# Redesigning a minibinder against hookworm Vps16

How does a small protein hold a surface that mixes greasy side chains, polar backbone and charged loops? Covering nonpolar surface is favorable, but any polar group buried along the way needs a partner to replace the water it loses. This is the problem posed by a site on the Vps16 N-terminal domain-containing protein of Ancylostoma ceylanicum. All structures and binding effects described here are inferred by computation, not observed in experiments.

Target sequence: MPDQFSSIANNFSKQKWYDTNLEFADACTSLAWPVTRFVYAGDKAGRIHCIDCDGSDEFRPCPVPVATTLVSSSRISSLTLNRPADLFASTSIDDGFVSIGTTDPENGAFGDSTAQLTCSKRPLCALFMDDERTKQSLVLVGSSSGIHIVDAQSGAIFRYLTGKGMISAVLA

Starting binder, 68 residues: QLKELDVNFEIQGNRARFEVESEKFSFSFSMEFDDDDDDDDDDDEGRDEGLILFAVLSLQAIAFALTQ

Here is the predicted structure of the unmutated complex.
Amino acid sequence: MPDQFSSIANNFSKQKWYDTNLEFADACTSLAWPVTRFVYAGDKAGRIHCIDCDGSDEFRPCPVPVATTLVSSSRISSLTLNRPADLFASTSIDDGFVSIGTTDPENGAFGDSTAQLTCSKRPLCALFMDDERTKQSLVLVGSSSGIHIVDAQSGAIFRYLTGKGMISAVLA
Amino acid sequence: QLKELDVNFEIQGNRARFEVESEKFSFSFSMEFDDDDDDDDDDDEGRDEGLILFAVLSLQAIAFALTQ
């Protein structure tokens, strides 16, 4: 394996491949690996799957799917989790959905969707940020029309930047 | 301590441009997408993947700037 190319730049390089018999009905279109045990995959049909890389075979860990939730009707273009791995954020470019939901970092289960919003344009990706001063969790959503700053708990849009703007520091 | 970032995030036509600037950090980049429709539009997911990359890098740069 090449030396641990920068872990800051892209979580895609942390992903681990297994030779497994995992069969999904639809092709996977996005991945996130927030913790060692659980890999999350979004698919072409708008589902997010949790895959337990610890496996059920005590001699050899094998990835097994342990949970699935449906968050949109089109492909999951971007998927990320917050640092505690207890929230996910996903985007679906084609139907304009951004979904923020809960996960259980102990067992990979999905809760009910915490918030869902529809962008008027194509939501390309999402990223969690924490405001440590206020303890507020935020999601930034990059779309073809600009950046939304969204409250992770309620899904309320605090700010929308179309082109130039200033992000002032409720953050950090 | 509060931080302020000047951000430009623009996608227009076949171009995407990003800038972030604060007192301690300045970063910018742009992408131009080749609009050769003569490839039969089999490559519309390729354009989307390029735009996704642009947005990922832009949001990560904002997050990095805020941690400085």
């Amino acid at each position: 394996m090449p030396d641990q190319f920068s872990s800051i730049a892209n979580n895609f390089s942390k992903q681990k491949w297994y030779d497994t018999n995992l069969e999904f009905a639809d092709a996977c279109t996005s991945l996130a690996w927030p913790v060692t045990r659980f890999v999350y995959a979004g698919d072409k049909a708008g589902r997010i799957h949790c895959i337990d890389c610890d496996g059920s075979d005590e001699f050899r860990p094998c990835p097994v799917p342990v949970a699935t939730t449906l968050v949109s009707s089109s492909r999951i273009s971007s998927l990320t989790l917050n640092r505690p791995a207890d929230l996910f954020a996903s985007t679906s470019i084609d139907d304009g959905f951004v979904s923020i939901g809960t996960t259980d970092p102990e067992n990979g289960a999905f809760g009910d969707s915490t918030a869902q919003l529809t962008c008027s344009k194509r939501p390309l990706c999402a990223l969690f940020m924490d405001d440590e001063r206020t303890k507020q969790s935020l999601v930034l959503v990059g779309s073809s029309s600009g950046i939304h700053i969204v409250d992770a708990q309620s899904g309320a849009i605090f700010r929308y930047l179309t082109g130039k703007g200033m992000i002032s520091a409720v953050l950090a | 301590q509060l931080k302020e970032l000047d951000v430009n995030f623009e996608i227009q036509g076949n171009r995407a441009r990003f800038e972030v600037e604060s007192e301690k950090f300045s970063f910018s980049f742009s992408m131009e997408f080749d609009d050769d429709d003569d490839d039969d539009d089999d490559d519309d997911e390729g354009r989307d993947e390029g735009l996704i990359l642009f947005a990922v890098l832009s949001l990560q740069a904002i997050a990095f700037a805020l941690t400085q």

The binder's first strand forms backbone hydrogen bonds from K3, L5, V7 and F9 to target A169, I167, G165 and G163, respectively. Its helix lies across a nonpolar patch that includes target L124, L127 and L140, while binder D48 forms salt bridges with target R75 and R122.

Each mutant is built on and compared with the parent, the best design so far. Changes are always in the binder.

## Mutant 1: L2P/L59Y

Q: Does L2P/L59Y weaken or strengthen the binder's grip?

A: It is predicted to weaken it greatly, and the parent stays. In the parent, L2 touches target A169, and L59 nestles among target C125, A126, L127, L140, V141 and I147. The mutant cannot be placed reliably, so its contacts are unknown. A bulky, hydroxyl-bearing tyrosine may fit poorly in that nonpolar space, but its effect cannot be separated from the proline's.

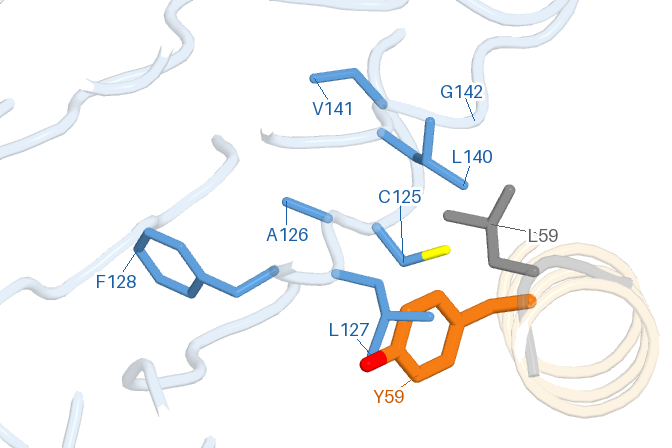
L59Y, overlaid on the parent's pose near target C125, L127 and L140, with the old side chain gray, the new one orange and target residues blue. Only one of the repeated predictions is pictured each time, with dashes for its possible hydrogen bonds; the text follows the consensus of the predictions, so the two can differ.

## Mutant 2: K3I/F9H/Q60K

Q: Is K3I/F9H/Q60K worth pursuing for binding?

A: No, it is predicted to bind far worse and is dropped. I3 keeps the backbone bond to target A169 and adds contact with target L171. Like F9, H9 lies against target G146 and I147 and bonds to G163. Position 60 still only grazes target L127, and L59 gains target G142. These contacts do not explain the loss, though histidine may be too polar a ring for its surroundings.

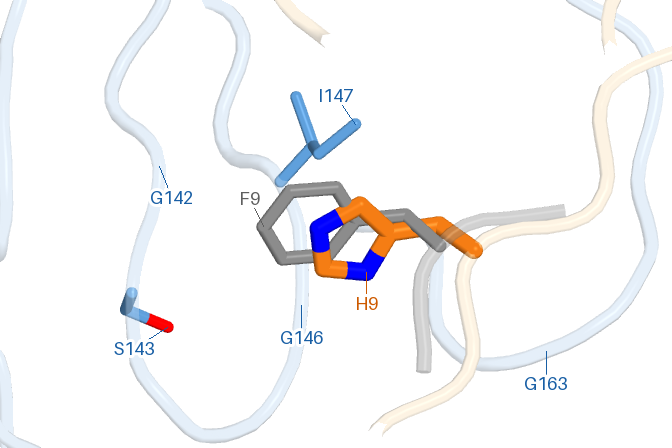
F9H beside target G146, I147 and G163.

## Mutant 3: L5M/L59Y/L66W

Q: Can I order L5M/L59Y/L66W without worrying about losing binding?

A: No, predicted binding drops sharply, so the parent stands. L5 supplied a backbone bond to target I167, and L66 rested on target M129, but the mutant has no dependable pose to compare. Both mutants carrying L59Y have now behaved this way, which casts suspicion on the tyrosine without isolating it.

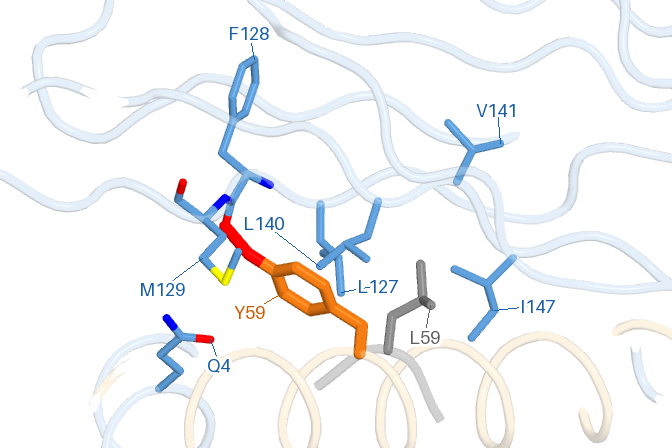
L59Y among target L127, M129, L140 and I147.

## Mutant 4: E45S/L51E/I52F

Q: What does E45S/L51E/I52F do to target engagement?

A: Engagement is predicted to weaken, and the changes are discarded. E51 keeps the leucine's contact with target L124, and adds a salt bridge to target R122 and a hydrogen bond to S144. However, F52 retains target L124 while losing I93, and S45 gives up a faint contact with target R75. D48 also shifts away from target I93 and D94, and I62 leaves target L140. The new polar bonds may not repay the lost nonpolar contact and the cost of stripping water from a carboxylate.

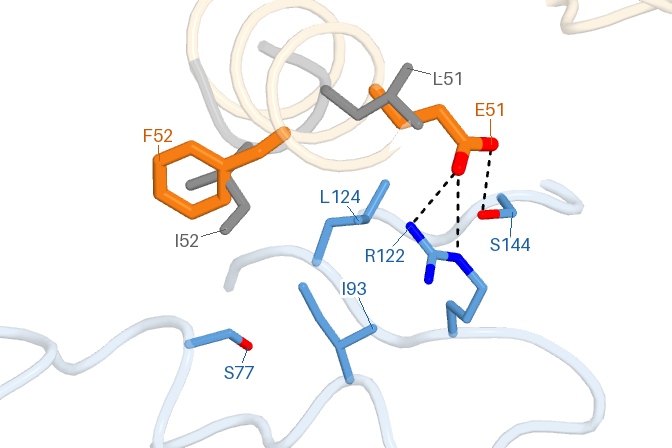
I52F and L51E near target I93, R122, L124 and S144.

## Mutant 5: L5Y/Q60V

Q: Does L5Y/Q60V make this a better or a worse binder?

A: A worse one, by prediction, so the parent is kept. Y5 makes the same backbone bond to target I167 as leucine, and V60 brushes target L127 as lightly as glutamine. Neither side chain gains anything at the interface, and the contacts leave the decline unexplained.

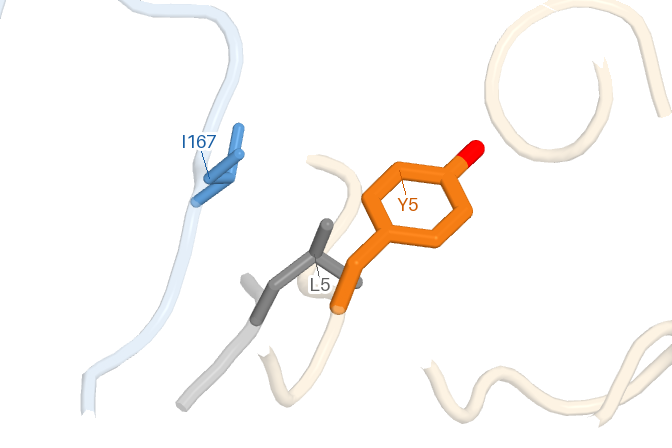
L5Y next to target I167.

## Mutant 6: V7I/L51K/L59A

Q: Is V7I/L51K/L59A predicted to bind more strongly?

A: No, it is predicted to bind far more weakly and is set aside. No trustworthy pose emerges. In the parent, V7 bonds to target G165 and leans on I167, while L51 covers target L124. Alanine at 59 could leave a cavity in the nonpolar patch, and lysine at 51 could be repelled by target R122. Any of the changes might contribute.

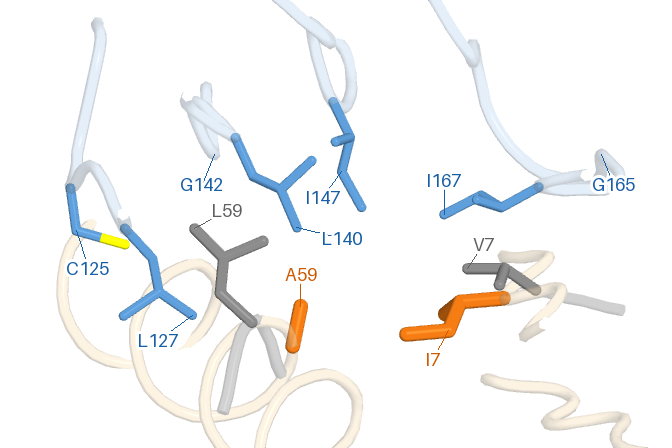
L59A and V7I, overlaid on the parent's pose near target L127, L140, G165 and I167.

## Mutant 7: F9L/I11F/D48E

Q: Does F9L/I11F/D48E loosen or tighten the grip?

A: The predicted grip is much looser, and the parent remains. The model cannot settle on a placement. The changes remove the flat ring from target G146 and I147, enlarge the side chain beside target S144, and lengthen the acid that paired with target R75 and R122. Each preserves broad chemical character, so shape and reach may matter here.

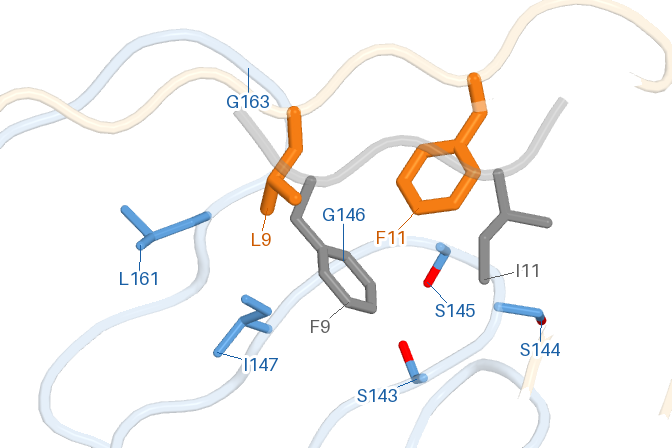
F9L and I11F near target S144, G146, I147 and G163.

## Mutant 8: K3R/A55G/V56H

Q: Is K3R/A55G/V56H worth taking further?

A: No, its predicted binding is worse, and it goes no further. R3 preserves the backbone bond to target A169, although L2 loses contact with that residue. H56 stays against target C125 and adds a hydrogen bond to S78. A55 sat on target L124 and C125, whereas G55 merely skims C125. Glycine removes a well-placed methyl group and tends to destabilize helices, making it a plausible cause.

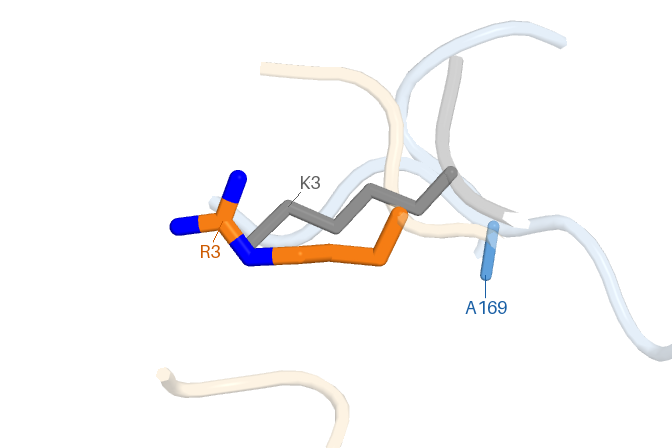
K3R beside target A169.

## Mutant 9: N8E/Q60W

Q: Can I order N8E/Q60W without losing binding?

A: Yes, binding is expected to hold about steady, but without a gain the parent is retained. E8 lies against target K164, as asparagine did, with no salt bridge. W60 turns a glancing touch on target L127 into firmer contact, and F9 gains target G142. Extra contact does not necessarily improve a design.

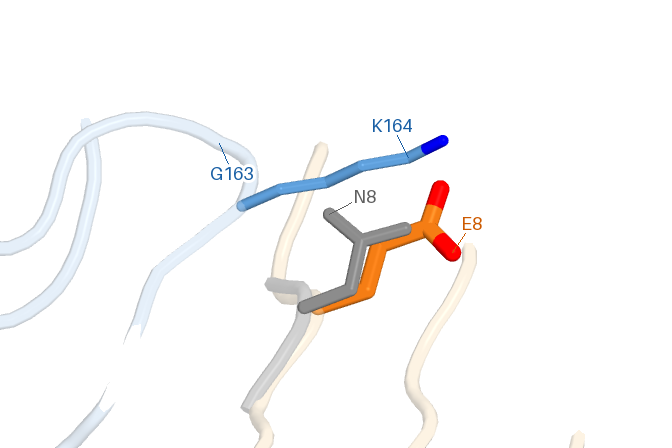
N8E near target G163 and K164.

## Mutant 10: L2V/K3F/F9V

Q: What is the consequence of L2V/K3F/F9V for engagement?

A: Predicted engagement is far weaker, so none of these changes is kept. The pose is too uncertain to show whether positions 2 and 3 still meet target A169. Valine at 9 probably cannot cover target G146 and I147 as phenylalanine does, although its role is not isolated.

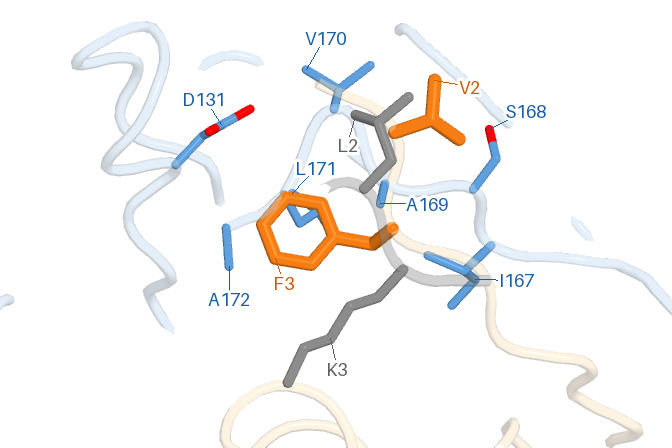
K3F and L2V, overlaid on the parent's pose near target S168, A169 and V170.

## Mutant 11: L5P/F9H/A55S

Q: Does L5P/F9H/A55S turn this into a better or a worse binder?

A: A far worse one in the model, and the parent stays. P5 loses the backbone bond to target I167 and only grazes G165. The bonds from position 3 to target A169 and position 9 to target G163 also vanish, as do L2's contact with target A169 and I62's with target L140. H9 remains against target G146 and I147, S55 keeps alanine's contacts, and L59 gains target G142. Proline has no backbone NH to donate, so it plausibly unzips the strand pairing.

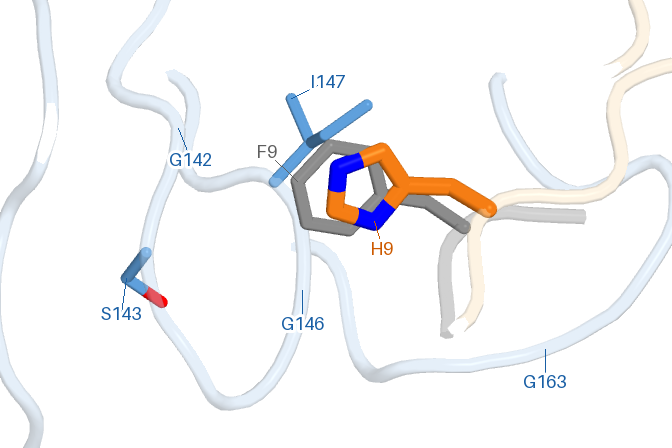
F9H with target G142, G146, I147 and G163.

## Mutant 12: F9Y/E10Q

Q: Is F9Y/E10Q predicted to bind more strongly?

A: Yes, predicted binding improves, and this becomes the parent. Y9 keeps phenylalanine's contacts with target G146 and I147 and its backbone bond to G163. It also touches target S143 and hydrogen-bonds to that residue's backbone. Q10 sits more closely against target G163 than glutamate did, and L59 gains target G142. Tyrosine seems to preserve the ring's fit while finding a partner for its hydroxyl, though Q10 may share the credit.

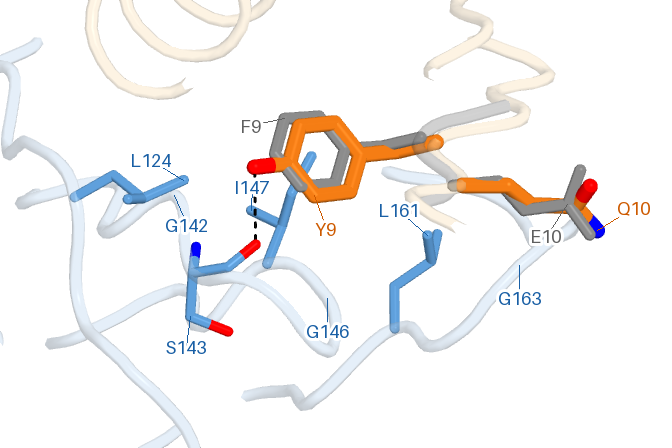
F9Y and E10Q near target S143, G146, I147 and G163.

## Mutant 13: E4Q/L5A/V56R

Q: Does E4Q/L5A/V56R weaken or strengthen the grip?

A: It is predicted to strengthen it, and all three changes carry forward. Q4 still touches target M166, A5 still bonds to the backbone of target I167, and R56 takes over valine's contact with target C125. L66 gains target I167, while L2 slips away from target A169. The contacts offer no clear cause, but they suggest that pairing at position 5 needs no large side chain.

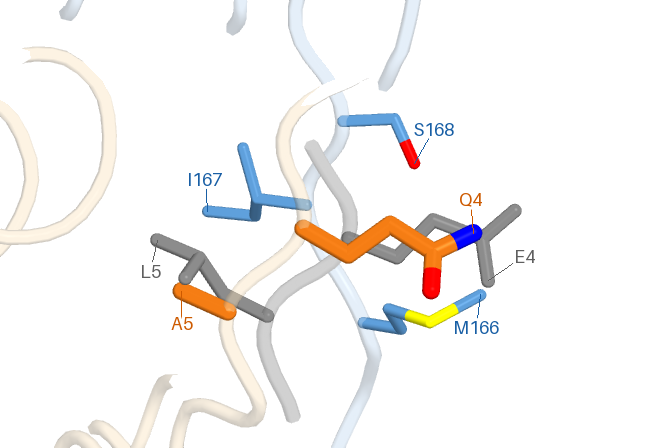
E4Q and L5A beside target M166, I167 and S168.

## Mutant 14: Q10P/L51I/L66F

Q: Is Q10P/L51I/L66F worth pursuing?

A: No, it is expected to bind worse, so the parent is unchanged. F66 adds target S168 and A169 to leucine's contacts with M129 and I167, and L2 regains target A169. I51 stays on target L124, while P10 loses what had become a light touch on target G163. Proline may distort the strand beside Y9, or isoleucine may suit the helix less well than leucine, offsetting the added contact.

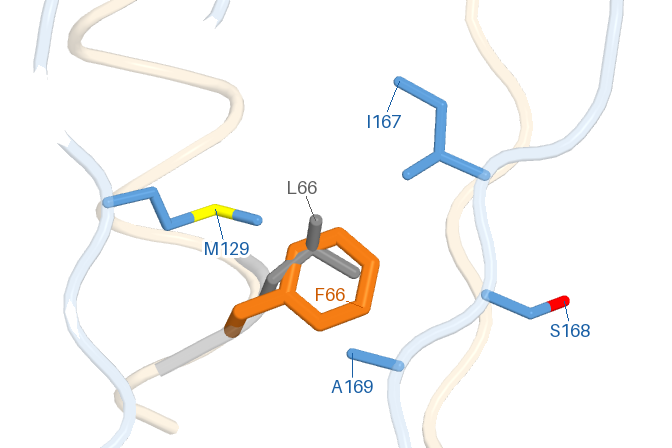
L66F against target M129, I167, S168 and A169.

## Mutant 15: N8D/A63I/T67Q

Q: Can I order N8D/A63I/T67Q without risking binding?

A: Yes, binding is predicted to improve, making this the new parent. A63 reached only target M129, whereas I63 also covers L127 and L140, even as neighboring I62 lets go of target L140. D8 stays against target K164, where opposite charges may help, though no salt bridge appears. Position 67 trades a faint touch on target M129 for equally faint ones on D130 and L171. Better filling of the nonpolar patch is a likely explanation, but I63 is not tested alone.

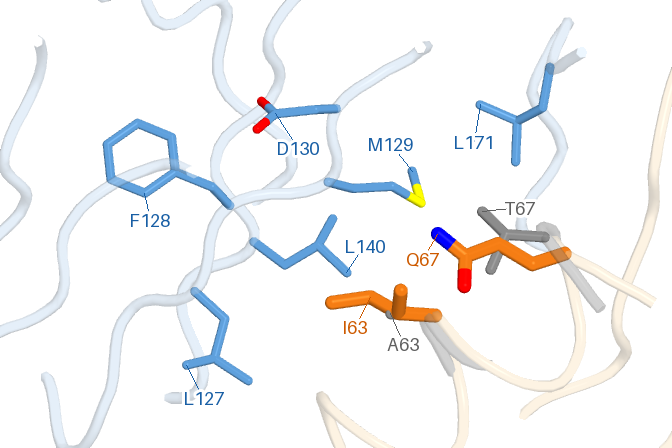
A63I and T67Q near target L127, M129, D130, L140 and L171.

## Mutant 16: L2P/K3P/S30E

Q: How does L2P/K3P/S30E affect target engagement?

A: Predicted engagement is about the same, and the parent is kept. L2 only brushed target S168, A169 and V170, while P2 settles against V170. P3 retains the backbone bond to target A169, presumably through its carbonyl, rests against that residue and adds a hydrogen bond to target S168. Position 30 has no lasting target contact before or after, and I62 regains target L140. The strand's tip evidently tolerates proline, which points further toward L59Y as the trouble in mutant 1.

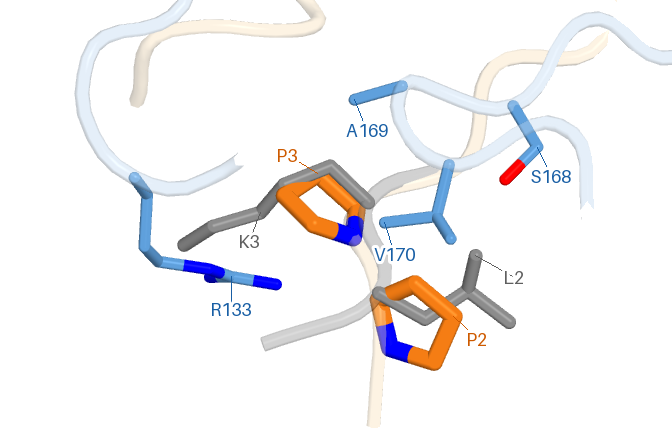
K3P and L2P beside target S168, A169 and V170.

## The best design

Mutant 15 is the best overall, carrying E4Q/L5A/N8D/F9Y/E10Q/V56R/A63I/T67Q. It is predicted to bind far better than the starting design, and its interface is modelled with confidence.

Final sequence: QLKQADVDYQIQGNRARFEVESEKFSFSFSMEFDDDDDDDDDDDEGRDEGLILFARLSLQAIIFALQQ

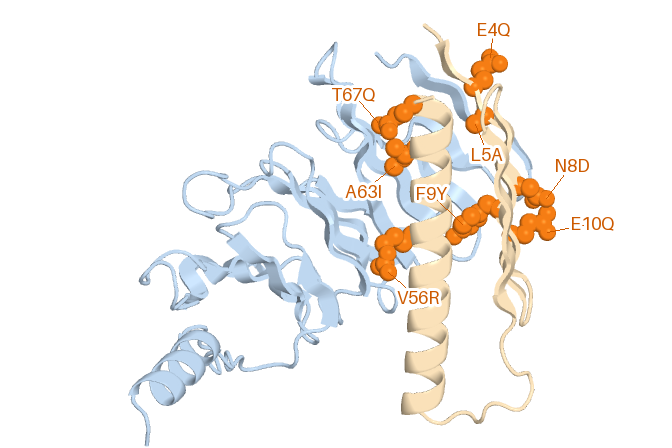
The final complex, with the target pale blue, the binder pale orange and side chains that differ from the start shown as orange spheres.

## What this target wants

The predictions favor a binder strand that pairs through positions 3, 5, 7 and 9 with the target backbone from A169 to G163. Alanine suffices at 5. At 9 they favor a six-membered aromatic ring over target G146 and I147, with tyrosine also bonding to the target S143 backbone.

On the helix, they favor aliphatic side chains: L51, I52 and A55 around target L124, L59 at the center of the nonpolar patch, I63 across target L127, M129 and L140, and I62 and L66 against target I167. The acid at 48 stays paired with target R75 and R122. Positions 2, 3, 8 and 60 appear more forgiving.

The changes to avoid are those seen only in mutants with weaker predicted binding, notably tyrosine or alanine at 59, histidine or aliphatic residues at 9, proline at 5 or 10, charge at 51, glycine or serine at 55, and aromatics at 52 or 66. Because every mutant combines changes, these preferences remain inferences.